# Side-Chain Edits in a Minibinder for a Clostridium Nitrogen Regulatory Protein

Our target was a nitrogen regulatory protein from Clostridium.

Target sequence: MVDVLDINRIRVGVKVETKEEVLKLVSEIAFKNEIVKSKEEYFDGLLAREEECTTGFGKGFAIPHCKSSTVNKASVIVLKLDNEVEWESMDDKPVNFVLALAVPDTEAGTTHLKILSKIARFLMDDEFTMKLGSSKSEDEIYKYLIEKLEGGN

Starting binder sequence: SAEEFFEIFRNFLKRKAKSKNPELRERARNLLRYMEELLASYERGDAGEEIEELSEEAIKDFEEDAENGSPNITFNAFFVIFVDFVKASQ

Predicted complex (target, then binder):
Amino acid sequence: MVDVLDINRIRVGVKVETKEEVLKLVSEIAFKNEIVKSKEEYFDGLLAREEECTTGFGKGFAIPHCKSSTVNKASVIVLKLDNEVEWESMDDKPVNFVLALAVPDTEAGTTHLKILSKIARFLMDDEFTMKLGSSKSEDEIYKYLIEKLEGGN
Amino acid sequence: SAEEFFEIFRNFLKRKAKSKNPELRERARNLLRYMEELLASYERGDAGEEIEELSEEAIKDFEEDAENGSPNITFNAFFVIFVDFVKASQ
Repeated sequence: MVDVLDINRIRVGVKVETKEEVLKLVSEIAFKNEIVKSKEEYFDGLLAREEECTTGFGKGFAIPHCKSSTVNKASVIVLKLDNEVEWESMDDKPVNFVLALAVPDTEAGTTHLKILSKIARFLMDDEFTMKLGSSKSEDEIYKYLIEKLEGGN
Repeated sequence: SAEEFFEIFRNFLKRKAKSKNPELRERARNLLRYMEELLASYERGDAGEEIEELSEEAIKDFEEDAENGSPNITFNAFFVIFVDFVKASQ
């Protein structure tokens, strides 16, 4: 579980205007970090998943994800946005924090559910969302997320 | 809070239960039914076996959805957490 995090997959200070731009940046980061074989294939998967039904969970958070054979290893990519982006979220609020998930086809079912469930539990905790929202650096976010993923079960 | 989030989730599912997309509509209606059944079972004081059976049925559905590339795995994850929340409330 903790192996899904890497500081090189965390960005703060991100300025993008649309959901599609966010997903494109997520895909570029995934490709540069060798998480996916094709950034275009991953982007297309993320976008297709969004068109089916929103991944905007609420409280300013979104968890874009998709099943894709292009994914090499399970990873979470984190973007803290400087601006709000429309996401058609479940609570009708815009998004400024993105936790994108990449999982290989061979692990997709149970691993997706396990990671999404854990993230969703944390997003229900106001202390967790406030701490991430007030974080100012990639290192601060990384250390906090590692602590939460290792400290919980 | 978890209670606040599940109210948001339930209201969202109610909106999707009226969706023009038939697959999304039926999935939302099924999840709403499972949530109501779990709450009713909890309020009656039924044994945890019924809650456990619904949890395992949902997990089986989620694994099949994931194997088929279903986009609804997010709803499934929330439902699993809802089951755990109901159990912890006993």

Every structure and outcome here was a computed prediction, and none was tested by experiment.

## Design 1

According to the structural model, changing the binder's phenylalanine 78 to isoleucine and aspartate 84 to glutamate increased binding. Both sat in helix 4. Phe78 had touched the target's Phe57, Met90 and Ala120; the smaller isoleucine kept Phe57 and Met90. Glutamate, one carbon longer than aspartate, preserved the salt bridge to target Arg121. The gain could have come from an easier hydrophobic fit or a better reach to that charge. Both edits were carried forward in the new parent, the best design so far.

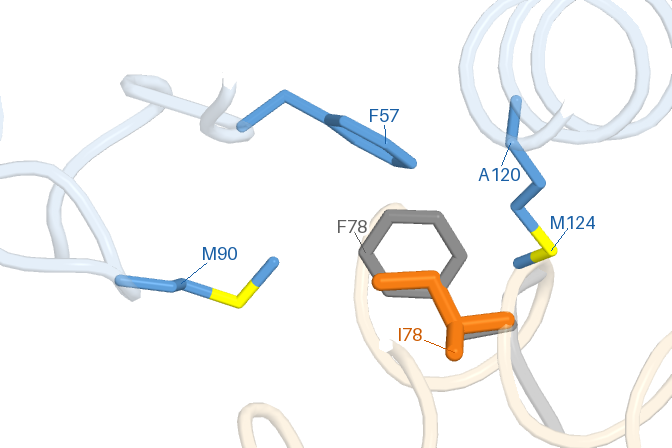
Phenylalanine 78 to isoleucine, with the old side chain gray, the new one orange, and target Phe57, Met90, Ala120 and Met124 blue. Only one of the repeated predictions is pictured each time, with dashes for its possible hydrogen bonds; the text follows the consensus of the predictions, so the two can differ.

## Design 2

With alanine 77 changed to leucine and isoleucine 78 to proline, the design seemed, in the model, to bind about as strongly as the parent. Leu77 kept the target's Leu116 and Ser117 and added Ala120, while Pro78 lost Met90 and only grazed Phe57. The whole binder shifted, and its Phe12 and Leu24 left target Cys53. Proline usually strains a helix, so gains and losses may have cancelled. Neither edit was kept.

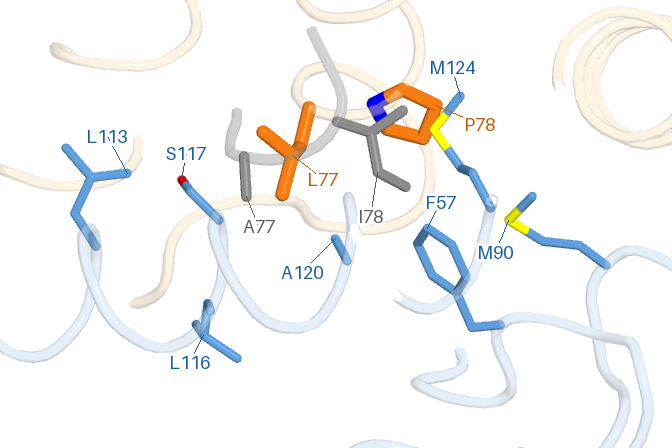
Alanine 77 to leucine and isoleucine 78 to proline, with target Phe57, Met90, Leu116, Ser117 and Ala120.

## Design 3

According to the prediction, changing glutamate 67 to isoleucine and isoleucine 78 to arginine gave a far worse binder than the parent. Glu67, in helix 3, had only brushed target Gly109, whereas Ile78 had rested against target Phe57 and Met90. The new complex could not be modelled reliably. Putting a charge among those nonpolar side chains was a plausible cause, though the edits were not separated. The parent stayed.

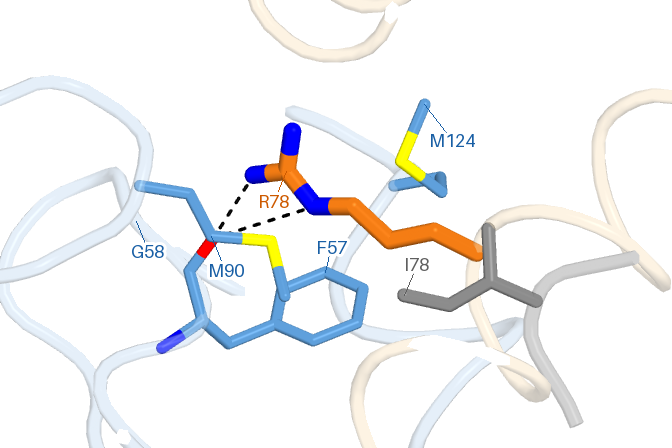
Isoleucine 78 to arginine, with target Phe57, Gly58, Met90 and Met124.

## Design 4

Changing phenylalanine 6 to methionine and isoleucine 81 to valine had essentially no effect on predicted binding. In helix 1, methionine met target Met124 just as phenylalanine had. In helix 4, valine retained isoleucine's contacts with target Ser117, Ala120, Arg121 and Met124. Both replacements were hydrophobic and apparently did the same jobs, but neither was carried forward.

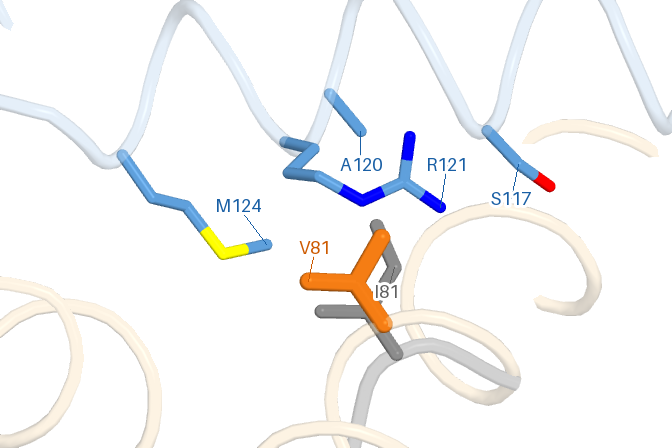
Isoleucine 81 to valine, with target Ser117, Ala120, Arg121 and Met124.

## Design 5

With phenylalanine 5 changed to leucine and arginine 15 to phenylalanine, the binder lost a great deal of predicted affinity. Consider what these helix 1 residues had supplied: Phe5 lay against the target's Phe57, Met90 and Met124, and Arg15 donated a hydrogen bond to the Met90 backbone. Leucine offered less surface, and a phenyl ring could not make that bond. Either loss might have mattered, but no dependable structure emerged to tell us. Both edits were dropped.

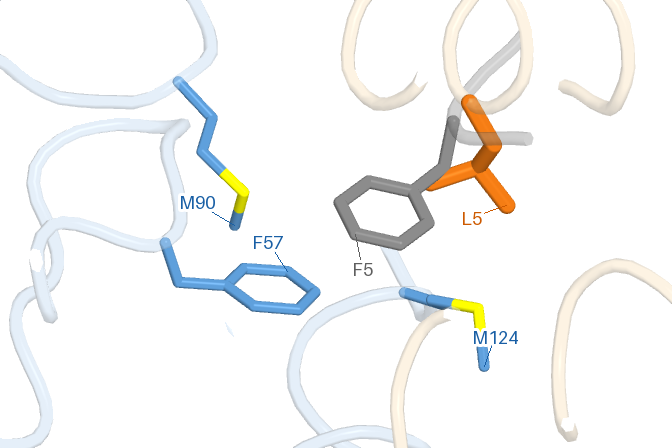
Phenylalanine 5 to leucine, with target Phe57, Met90 and Met124.

## Design 6

According to the structural model, changing leucine 24 to tyrosine and serine 70 to arginine decreased binding. Tyr24, in helix 2, touched target Cys53 as leucine had, and binder Lys16 now joined it there. Loop position 70 made no lasting contact with the target before or after. The contacts did not explain this decline, and the parent stood.

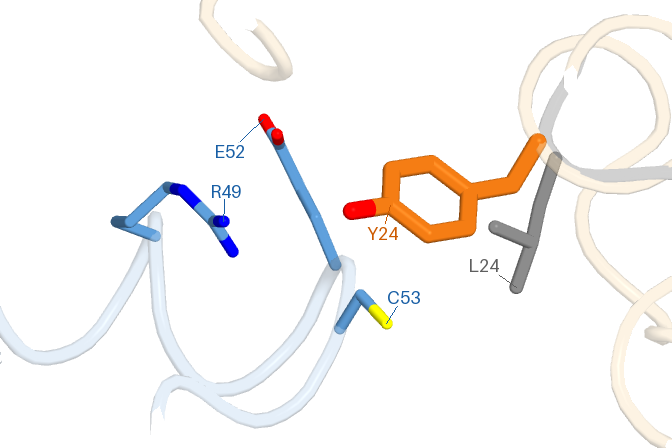
Leucine 24 to tyrosine, with target Arg49, Glu52 and Cys53.

## Design 7

With phenylalanine 12 changed to serine and glutamate 84 to glutamine, the modelled design seemed to bind far less strongly than the parent. Phe12, in helix 1, had covered the target's Cys53, Thr54 and Met90, a span too wide for a small polar serine. Glutamine, meanwhile, lacked the charge that had paired with target Arg121. The binder's placement became uncertain, so both explanations remained inferences. Neither edit was kept.

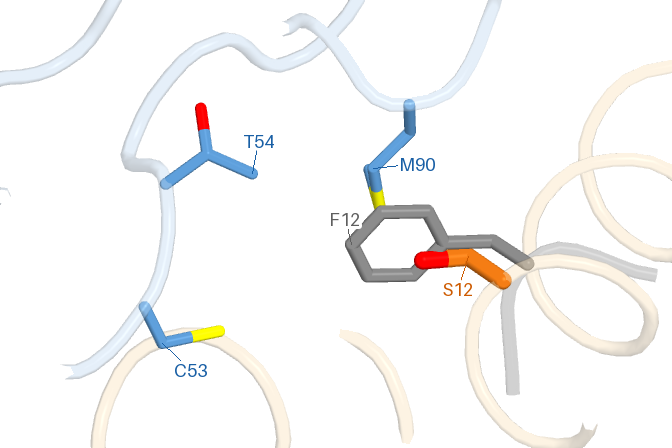
Phenylalanine 12 to serine, with target Cys53, Thr54 and Met90.

## Design 8

According to the prediction, the design changing arginine 15 to methionine and leucine 24 to arginine bound worse than the parent. Met15 gave up the hydrogen bond to the backbone of target Met90 and found no stable partner. Arg24 left target Cys53 for a salt bridge with Glu52, while binder Glu4 came near the similarly charged target Asp126. Notice that a new salt bridge was apparently not enough to offset the rest. The parent remained.

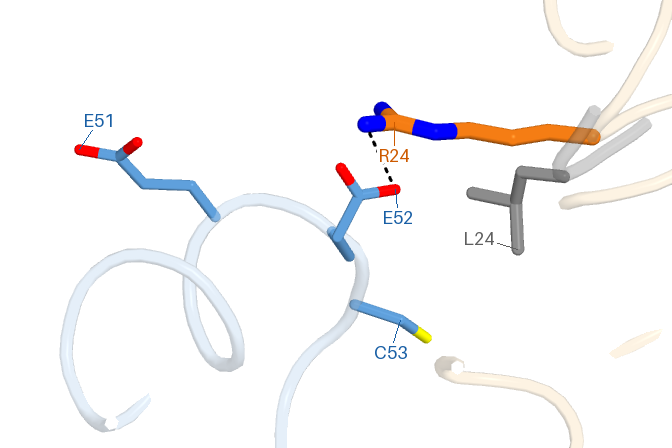
Leucine 24 to arginine, with target Glu51, Glu52 and Cys53.

## Design 9

Changing phenylalanine 12 to leucine and isoleucine 81 to methionine greatly weakened predicted binding. Both swaps preserved hydrophobic character, yet no trustworthy bound arrangement was found. Perhaps leucine could not replace the ring against target Cys53, Thr54 and Met90, or the longer methionine fitted poorly between target Ser117 and Met124. The first idea agreed with Design 7, although each design carried a second edit. These edits were discarded.

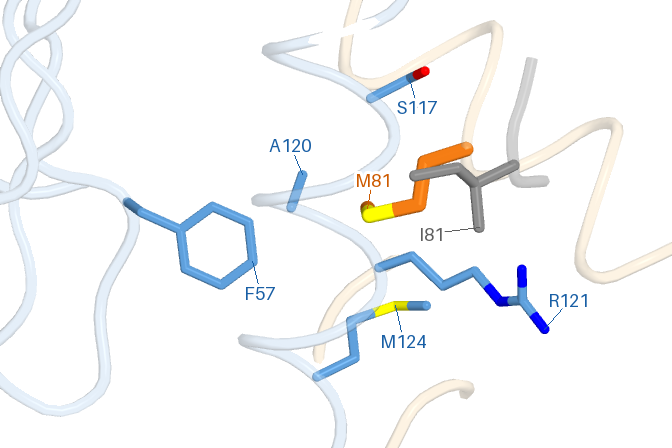
Isoleucine 81 to methionine, with target Ser117, Ala120, Arg121 and Met124.

## Design 10

With only leucine 24 changed to phenylalanine, the binder lost predicted affinity. The ring kept leucine's contact with target Cys53 and also reached Glu52, so touching more of the target did not help. A bulky aromatic group may have suited this spot beside a charged residue less well than leucine, a reading consistent with the tyrosine in Design 6. Leucine stayed.

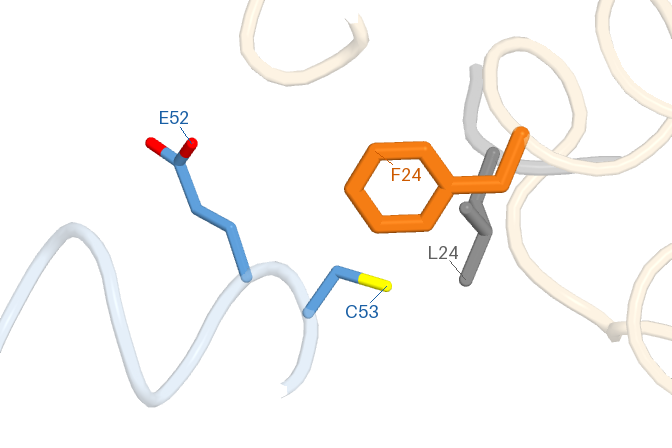
Leucine 24 to phenylalanine, with target Glu52 and Cys53.

## Design 11

According to the structural model, changing phenylalanine 9 to valine and isoleucine 78 to methionine decreased binding. In helix 1, the short valine scarcely reached target Met90, on which Phe9 had rested. Met78 kept that same target residue but lost Phe57, and binder Ala77 parted from target Ser117. Thinner hydrophobic packing was a likely cause, and either edit could have contributed. Neither was retained.

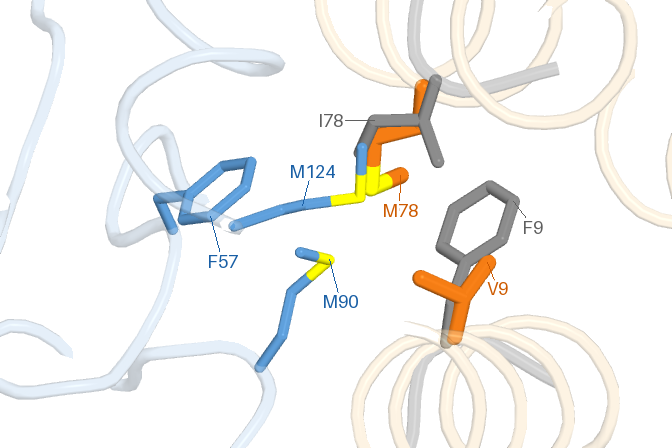
Phenylalanine 9 to valine and isoleucine 78 to methionine, with target Phe57, Met90 and Met124.

## Design 12

Changing threonine 74 to leucine improved predicted binding. This helix 4 threonine had formed hydrogen bonds with the target's Arg49 and His65. Leucine surrendered those and settled against target Ile63, His65 and Met90. Why might that trade pay? Interface hydrogen bonds partly just replace bonds to water, so burying nonpolar surface may have been worth more, even with binder Glu4 drawing close to the negative target Asp126. This design became the parent.

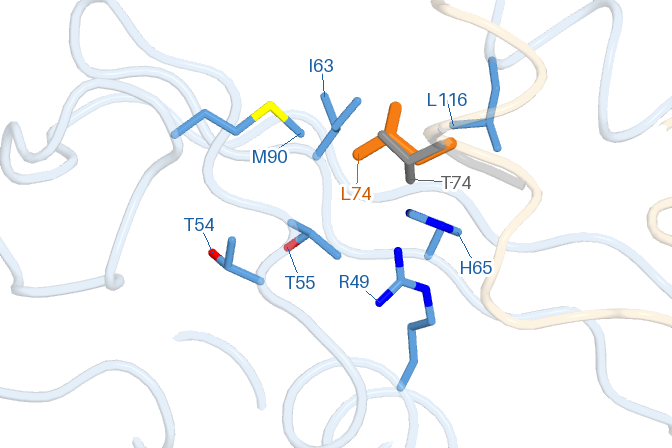
Threonine 74 to leucine, with target Arg49, Ile63, His65 and Met90.

## Design 13

With isoleucine 8 changed to asparagine and isoleucine 78 to methionine, the design seemed, by prediction, to bind less strongly than the new parent. Ile8, in helix 1, had leaned on target Met90 and Asp91, which the polar asparagine hardly touched. Met78 kept target Phe57 and Met90 this time. Elsewhere, binder Phe5 lost target Met90, and binder Ser1 lost a backbone hydrogen bond to target Asp126. That suggested a loosened helix 1, without establishing which edit was responsible. Both were dropped.

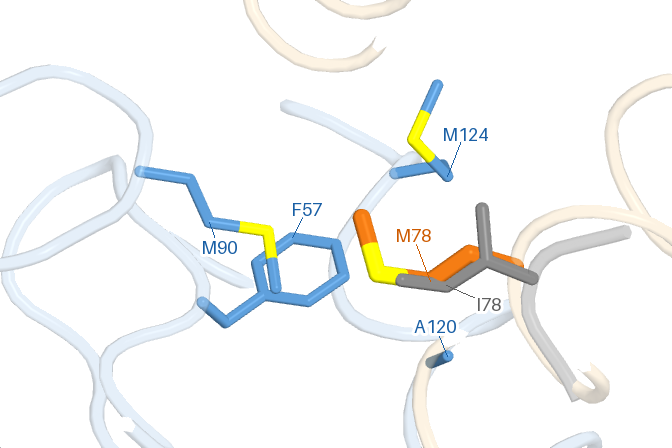
Isoleucine 78 to methionine, with target Phe57, Met90, Ala120 and Met124.

## Design 14

According to the prediction, the design changing phenylalanine 9 to valine and lysine 16 to alanine bound far worse than the parent. Val9 no longer held target Met90, while position 16, also in helix 1, had no persistent target contact in either form. The binder also lost the hydrogen bonds from Ser1 and Arg15, and the contact between its Ile73 and target Leu113. As in Design 11, removing the ring may have weakened packing around target Met90, though the alanine could have contributed. The parent was unchanged.

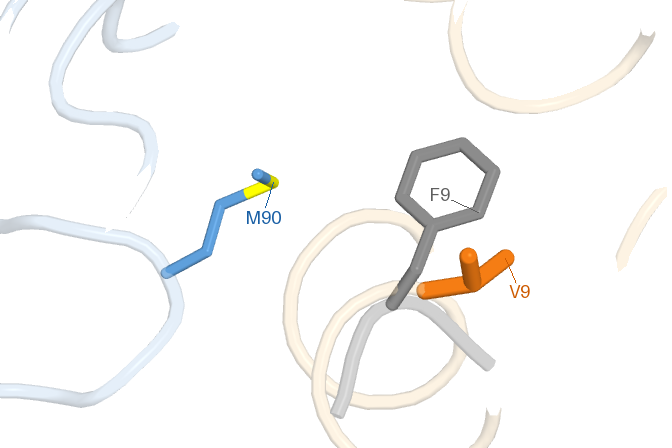
Phenylalanine 9 to valine, with target Met90.

## Design 15

With phenylalanine 62 changed to valine and isoleucine 81 to valine, the binder gained a great deal of predicted affinity. Phe62, in helix 3, had made no consistent target contact, but valine met target Leu113. Binder Ala66 joined it there, Glu67 hydrogen-bonded to the backbone of target Thr110, and Lys16 reached target Cys53. Val81 kept target Ser117, Arg121 and Met124 but lost Ala120, and binder Leu74 lost target Ile63.

Since Val81 had appeared in Design 4 without a gain, the smaller residue 62 may have let helix 3 approach the target. That edit was never tried alone, however. Both were kept.

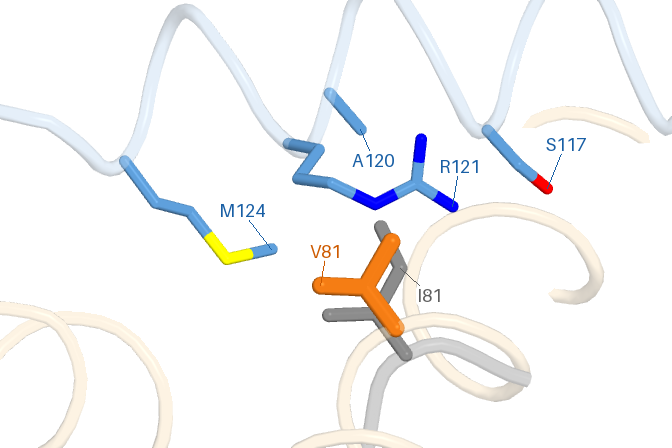
Isoleucine 81 to valine, with target Ser117, Ala120, Arg121 and Met124.

## What the predictions favored

Design 15 was the best overall, with a confidently modelled interface and far better predicted binding than the start. It carried Val62, Leu74, Ile78, Val81 and Glu84.

Final binder sequence: SAEEFFEIFRNFLKRKAKSKNPELRERARNLLRYMEELLASYERGDAGEEIEELSEEAIKDVEEDAENGSPNILFNAIFVVFVEFVKASQ

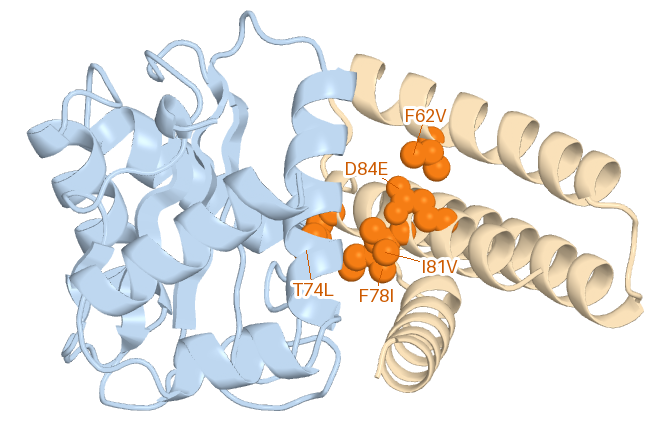
The final complex, with the target pale blue, the binder pale orange, and side chains that differ from the start as orange spheres.

So what did this target want? The predictions favored hydrophobic cover over its Phe57, Met90 and Met124. Binder helix 1 supplied aromatic rings at 5, 9 and 12 and isoleucine at 8, while helix 4 supplied branched aliphatic residues at 78 and 81. Nearby, leucine was preferred to threonine at 74, against target His65. The best design also placed a small hydrophobic residue at 62 against target Leu113, and leucine at 24 against target Cys53.

Around that packing, the favored binder kept polar links: Arg15 to the target's Met90 backbone, Glu67 to its Gly109 and Thr110, and Glu84 to its Arg121.

The predictions argued against aromatic residues at binder position 24. With less certainty, because the edits came in pairs, they also argued against shrinking the rings at 5, 9 and 12, making position 8 polar, removing Arg15 or the charge at 84, placing arginine at 24 or 78, and using methionine at 78 or 81.